The binder covers a surface near the C-terminus of a ParB/RepB/Spo0J family plasmid partition protein, where the exposed edge of a β-sheet lies beside the last helix. The sequence used may be just one domain of that protein.

Target: MTNKCSGSLKSATIIDQQAHMSGEKYQRRLKDFDGSVKALAEAEGVDRNIITRCINTAGLPKDIIAIFQHPGELSARAGHDLFKIYQGNEKAMLDAAQQLLRMKKQGEKFEPMRIIQALQDFIKTNAKDTQKTEKAYGEGVVAKYNGNYVTLKFDNRKIPSSLMKKLRRCLSQS

Starting design, a 71-residue minibinder: SSEEREDIALEALKIILKEIKGKGSQKVKVRIGKDDITIEIPSEEYAEIFLRIFYKLLYKLVDKDIDDLDN

Predicted structure:
């Protein structure tokens, strides 16, 4: 056990090695600081960016975390990078994760960097000219990200009319 | 069945919309136009959950092994 509990300024390397666990702790504690990462960073004695990286790593779906032998294998920097890519490529990354989980279940053992590279390589294959503020979800569905709001546009001409009719009913009843 | 899964997914969309509206100060804005439907959701998290469910309905996704990535 390192000296994290001694009240000394924690090493960025130690926190980086425990990014998922630290991120879960930081997520819980953030509520005690009314969502202020600055206030939490002051209380923890660490850089704001480290807290953000850890929180983002803990925000990855459990299926991605489960590929690793233990969560500590995913560094804060790598987890942060995966989270940023995940935010625009959720389906593709989860599909890749499911394949890796099947291989792990069949006895395959992965070094952490191979897991990270495989997930990133899958995304590179599918991460083309999609804009960061606008995403297309197949034919007929576009999402525009405007800060705290997302505008979803469903095109009648490209989406099956039976599904659009059901969507209209759903929206009218809610 | 395929139709049963569709009905379940549509009910999940209703639940998500009610959850967002139930938060009080946050509002879902809906515009039903001639050529499109536009939904403005004040939460990225809920919008992405909504999209994932709708995306499965739109493409009728089939569970497949990830090792089929090379097409």
């Amino acid at each position: 056990m390192t000296n994290k509990c001694s009240g000394s300024l924690k090493s960025a390397t130690i926190i980086d090695q425990q990014a998922h666990m630290s991120g879960e702790k930081y997520q819980r504690r953030l509520k005690d600081f009314d969502g202020s990462v600055k206030a939490l960073a002051e209380a923890e004695g660490v850089d704001r960016n480290i807290i953000t990286r850890c929180i983002n790593t803990a925000g990855l779906p459990k299926d991605i975390i489960a590929i690793f032998q233990h969560p500590g294998e995913l560094s804060a920097r790598a987890g942060h990078d995966l989270f940023k890519i995940y935010q625009g490529n959720e389906k593709a990354m989860l599909d890749a994760a499911q394949q890796l989980l099947r291989m792990k279940k069949q006895g395959e053992k992965f070094e952490p960097m191979r897991i990270i590279q495989a997930l990133q390589d899958f995304i590179k294959t599918n991460a083309k000219d999609t804009q960061k503020t606008e995403k297309a979800y197949g034919e007929g569905v576009v999402a525009k990200y405007n800060g705290n709001y997302v505008t979803l546009k469903f095109d009648n001409r490209k989406i099956p009319s039976s599904l659009m009719k059901k969507l209209r009913r759903c929206l009218s009843q809610s | 069945s395929s139709e049963e899964r569709e009905d379940i997914a549509l009910e999940a969309l209703k639940i998500i919309l009610k959850e967002i509206k139930g938060k009080g100060s946050q509002k879902v804005k809906v515009r039903i136009g001639k050529d499109d439907i536009t939904i403005e959701i004040p939460s990225e998290e809920y919008a992405e959950i909504f999209l994932r469910i709708f995306y499965k309905l739109l493409y009728k996704l089939v569970d497949k092994d990830i090792d089929d990535l090379d097409n």

All structures here are computed, and each verdict on binding comes from a prediction about the interface, with nothing measured.

At the start, the binder's second strand extends the target's sheet: I37, I39 and I41 form backbone hydrogen bonds with target F154, L152 and V150. Its first helix runs along the target's last helix, from K166 to the terminal S174. Its second helix lays F50, L51, F54 and L58 over a hydrophobic patch that includes target Y137, L152, F154, I159 and L163. Each trial mutates the best design so far, called the parent.

Trial 1, L17V in the binder's first helix, is predicted to bind worse. The leucine rests against target S174, whereas valine only grazes S174 and L171. Valine is shorter and less suited to a helix, and either property could loosen this end of the interface.

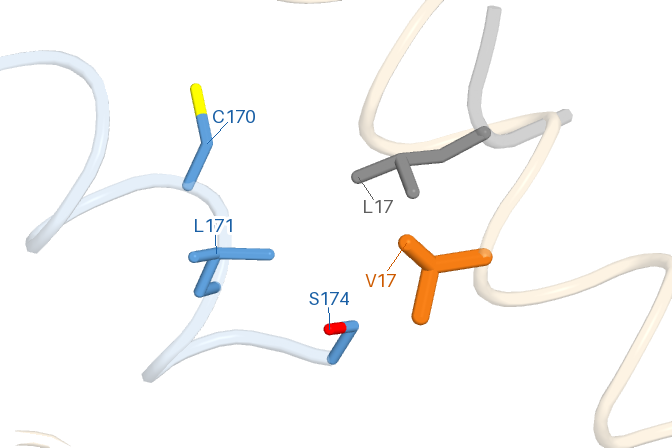
L17V beside target C170, L171 and S174, with the old side chain in gray, the new one in orange and target residues in blue. These views use one predicted model apiece and draw its polar contacts as dashes; the text follows the consensus of the predictions, so the two can differ.

Trial 2 makes A47F in the second helix, and predicted binding is far worse. The alanine sits against target V150. With phenylalanine, the complex cannot be modelled reliably, so the new contacts are unknown. Most likely a ring cannot fit where a methyl group did.

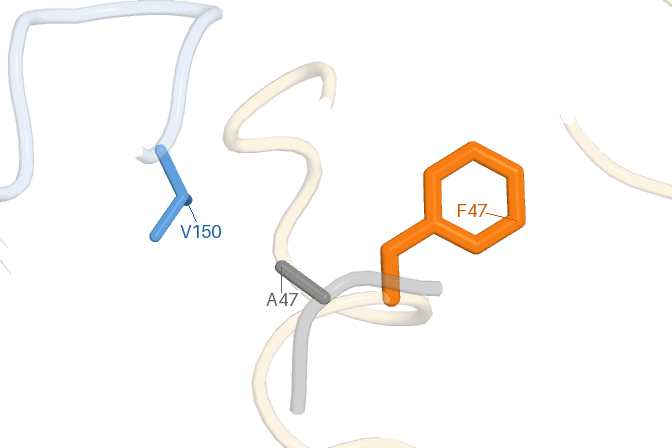
A47F near target V150, with the variant laid onto the parent's pose.

Trial 3 combines E6K, I32N and I39L, a set predicted to be harmful. Binder E6 forms a salt bridge with target K166, while lysine brings a like charge and hardly reaches it. Binder residue 32 skims target R168 in both forms, and L39 keeps the backbone pairing with target L152 and the contacts with F154 and L171. The pose also shifts. The lost salt bridge is a plausible cause, but the mutations cannot be separated.

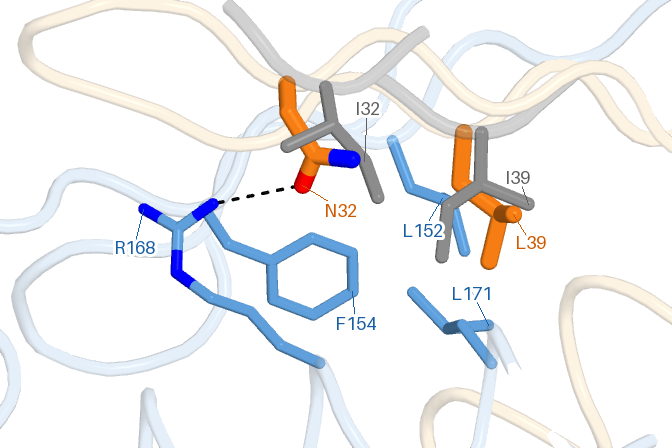
I39L and I32N among target L152, F154, R168 and L171.

In trial 4, I66Y in the binder's C-terminal tail is predicted to be harmless. Neither residue holds a lasting contact with the target. The pose moves and binder I37 picks up target L167, to no net benefit.

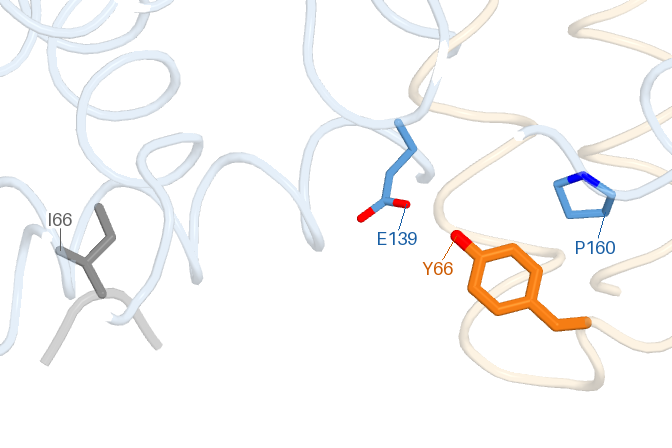
I66Y with target E139 and P160.

Trial 5, E44Y at the start of the second helix, leaves predicted binding about the same. The glutamate lies against target Y145 and V150. Tyrosine keeps both, reaches G147, N148 and Y149, and hydrogen-bonds to the G147 backbone. Why the wider contact brings no gain is unclear.

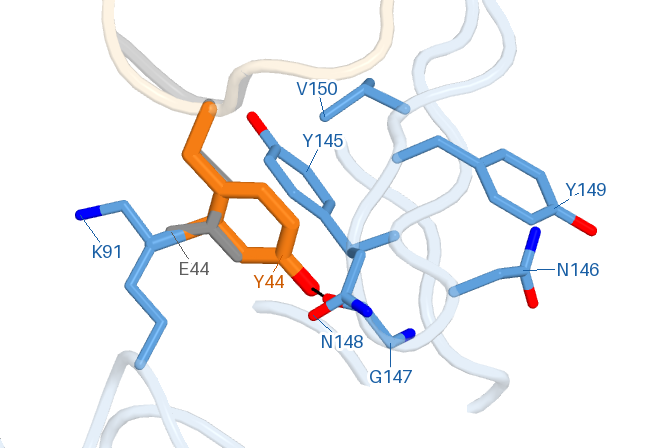
E44Y with target Y145, G147, N148, Y149 and V150.

The tail mutation D67E, trial 6, is predicted to make no real difference. It lengthens the side chain and keeps the negative charge, and neither acid settles against the target.

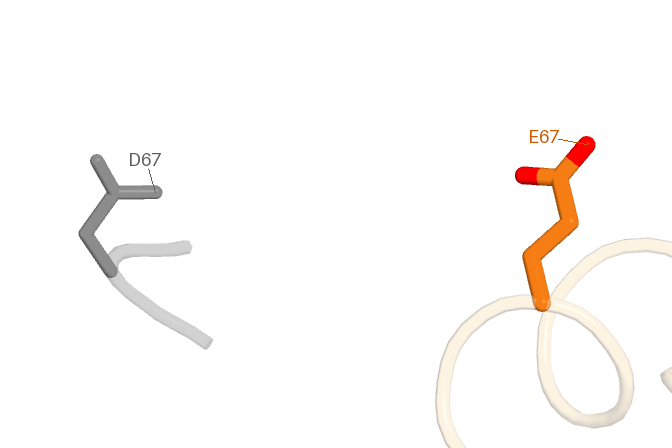
D67E, with no target residue close enough to draw.

Trial 7 tries I66L, which is predicted to be neutral. Like isoleucine and tyrosine, leucine finds no steady partner on the target, which suggests that this position contributes little.

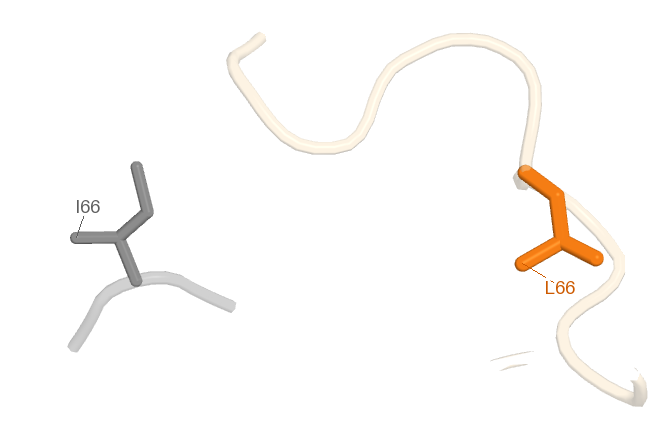
I66L, with no target residue in drawing range.

With D67L, trial 8, the design is predicted to bind better, and it becomes the parent. Leucine makes no stable target contact, just as aspartate made none. However, the pose shifts: binder Y55 gains a hydrogen bond to target E90, while binder R52 comes near the like-charged target K84. Since glutamate changed nothing, losing the charge or adding a hydrophobic group may act indirectly, though the contacts do not show how.

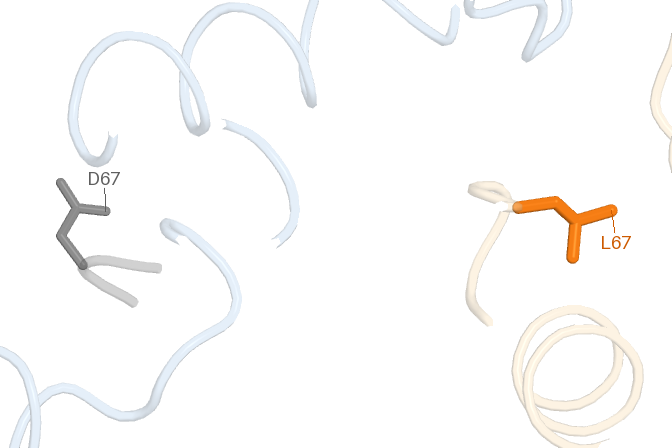
D67L, with no target residue near enough to appear.

Trial 9 introduces E40T in the second strand; it is predicted to be helpful and is carried forward. In the parent, the glutamate leans on target Y149 and T151. Threonine keeps Y149 and hydrogen-bonds to T151, while binder Q26 and P42 also gain contacts with Y149. A short, β-branched residue suits a strand, and its hydroxyl probably makes a good match for the threonine opposite.

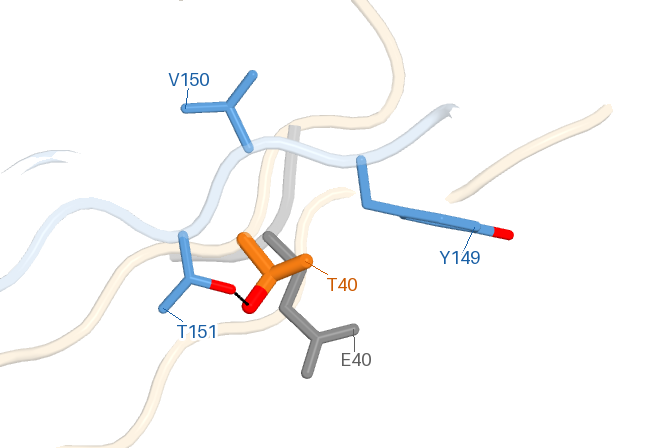
E40T across from target Y149, V150 and T151.

In trial 10, I39V in the same strand is predicted to bind worse. Valine retains the backbone pairing with target L152 and still touches F154 and L171, although binder D63 loses target V37. Being one carbon smaller, it may fill the space between sheet and helix less completely.

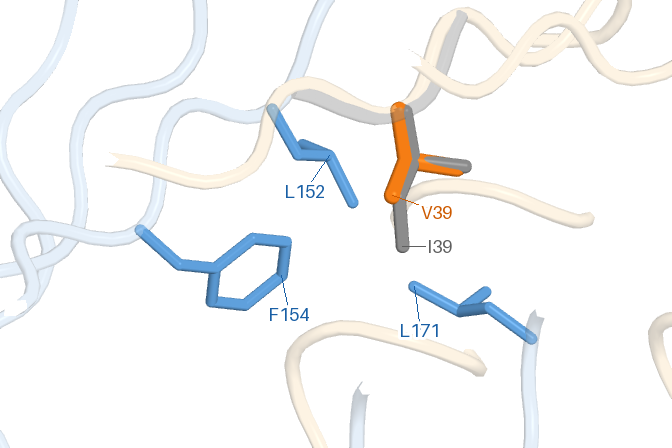
I39V with target L152, F154 and L171.

Trial 11, L69V near the end of the tail, is predicted to be harmless. Neither side chain engages the target consistently, and the loss of contact between binder R5 and target G35 has no evident cost.

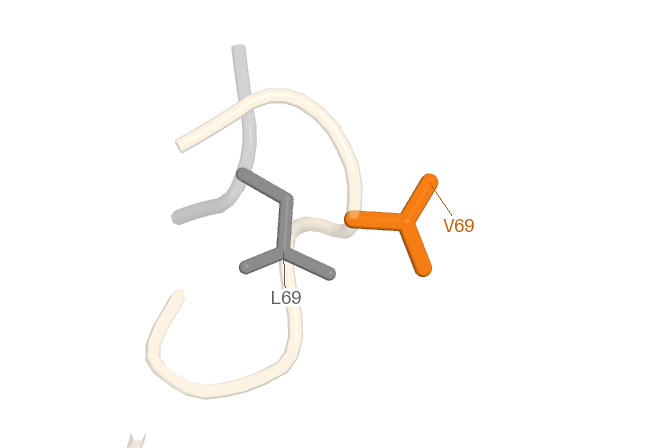
L69V, with no target residue close enough to show.

Predicted binding is worse for trial 12, I41L at the end of the second strand. Both residues pair with the backbone of target V150, but leucine loses isoleucine's side-chain contact with L152. Nearby, binder E44 loses target V150 and binder Q26 loses its hydrogen bond to target Y149. The two residues are the same size, so the position of the branch appears to matter.

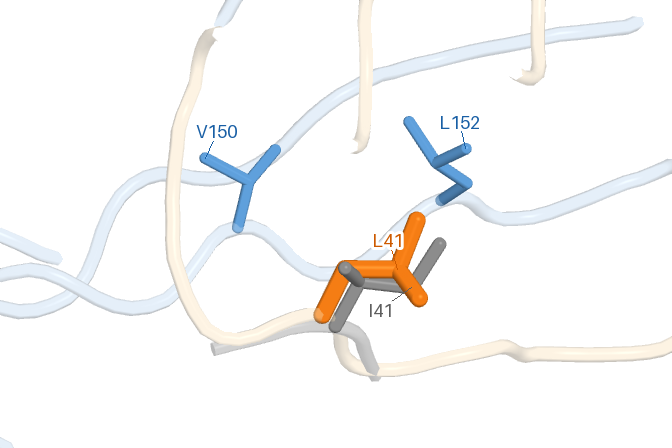
I41L beside target V150 and L152.

Trial 13 places L13Y in the first helix and is predicted to be very harmful. Either residue only brushes target C170, so direct contacts do not explain the drop. Binder L17 loses target S174, among other losses, and the bulky ring may be disturbing how this helix sits.

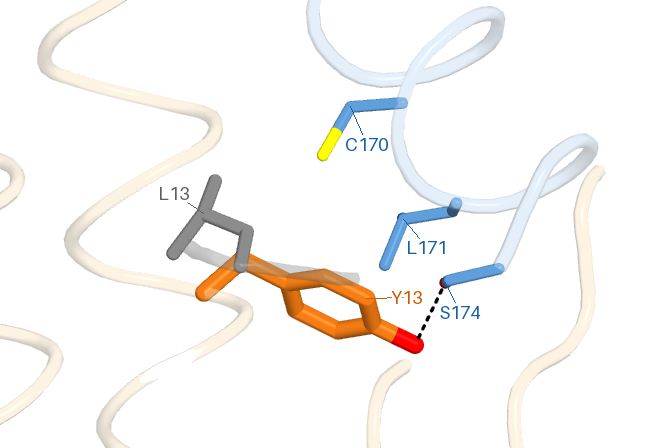
L13Y near target C170, L171 and S174.

Trial 14 brings together K21R, R31F and P42A, is predicted to bind better, and supplies the new parent. Binder R21 keeps the lysine's hydrogen bond to the backbone of target S174 and bonds further to that residue, as a guanidinium group is well equipped to do. Binder residue 31 has no persistent target contact before or after, and A42 meets target Y149 as proline did. Elsewhere, binder R52 gains a hydrogen bond to target Q87, while binder Q26 loses its bond to Y149. No single mutation can be given the credit.

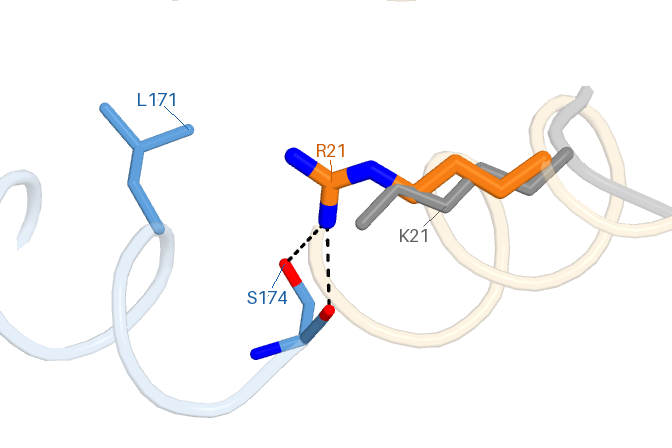
K21R with target L171 and S174.

For trial 15, which joins S1N, L10D and F54W, the prediction is much worse binding. Binder residue 1 loses its backbone hydrogen bond to target D34. Binder D10 stays against target K166 and adds a salt bridge to R169. Binder F54 touches target V141, F154, I159, L163 and L167, but tryptophan keeps only F154 and L167, and the pose shifts. A poor fit of the larger ring is a reasonable suspect, although it is not tested alone.

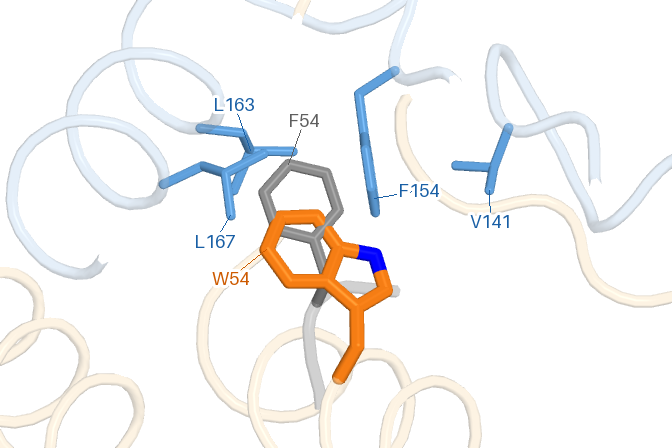
F54W among target V141, F154, L163 and L167.

Trial 16 repeats I39V on the current parent, and it is again predicted to be harmful. Target L152, F154 and L171 remain its partners, while peripheral contacts, such as binder R52 with target Q87, are lost. The same result in two backgrounds supports the idea that valine is too small here.

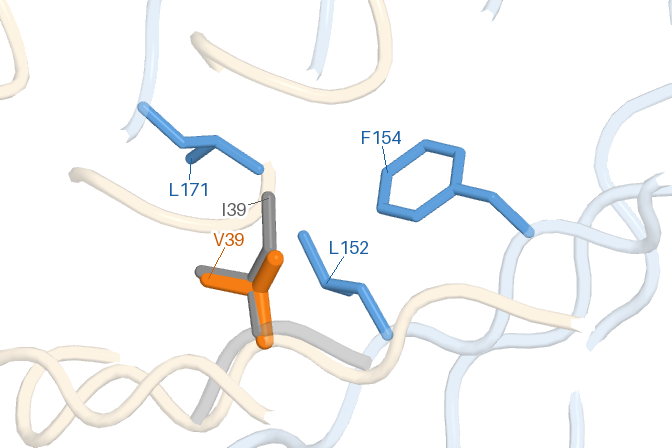
I39V in the current parent, with target L152, F154 and L171.

Trial 17, I32L in the first strand, is predicted to bind worse. In this parent the isoleucine lies along target R168, whereas leucine contacts L171. Binder G33 and I37 gain contacts, but binder L17, L58 and Y59 lose theirs with target S174, G138 and E139. The change of shape seems to trade away more than it adds.

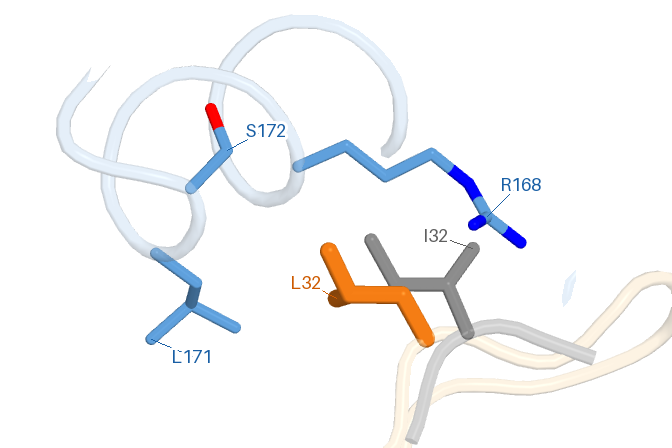
I32L with target R168, L171 and S172.

The best design is the one from trial 14, carrying K21R, R31F, E40T, P42A and D67L. It is predicted to bind far better than the start, and its interface is modelled with confidence.

Final design: SSEEREDIALEALKIILKEIRGKGSQKVKVFIGKDDITITIASEEYAEIFLRIFYKLLYKLVDKDILDLDN

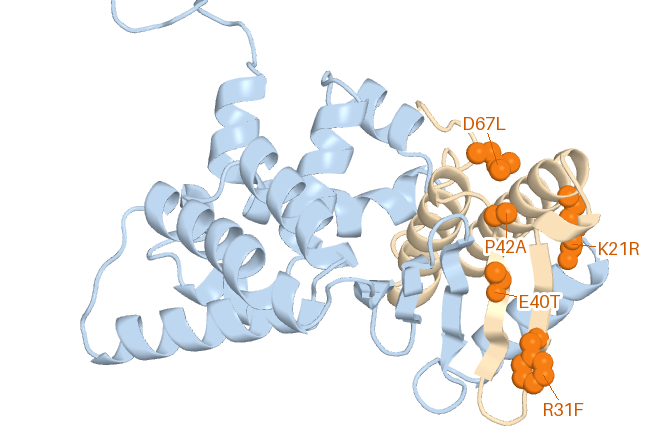
The whole final complex, with the target in pale blue, the binder in pale orange and side chains that differ from the start as orange spheres.

On this target, the predictions favor a binder strand paired with the sheet edge from V150 to F154. Isoleucine is preferred to valine at binder position 39, against target F154 and L171, and to leucine at positions 32 and 41. Threonine suits binder position 40, opposite target T151. In the second helix, binder position 47 should stay small against target V150, and F54 is best kept, with F50, L51 and L58, over the hydrophobic patch. In the first helix, leucine is favored at 13 and 17. An acid at 6 facing target K166 and arginine at 21 facing target S174 are sensible choices, though both rest on combined mutations.

Binder positions 44, 66 and 69 tolerate the substitutions tried, and leucine is favored over an acid at 67 despite making no steady contact. The main things to avoid are aromatic rings at 13 and 47, probably tryptophan at 54, and seemingly conservative swaps among isoleucine, leucine and valine where the binder fits closely against the target.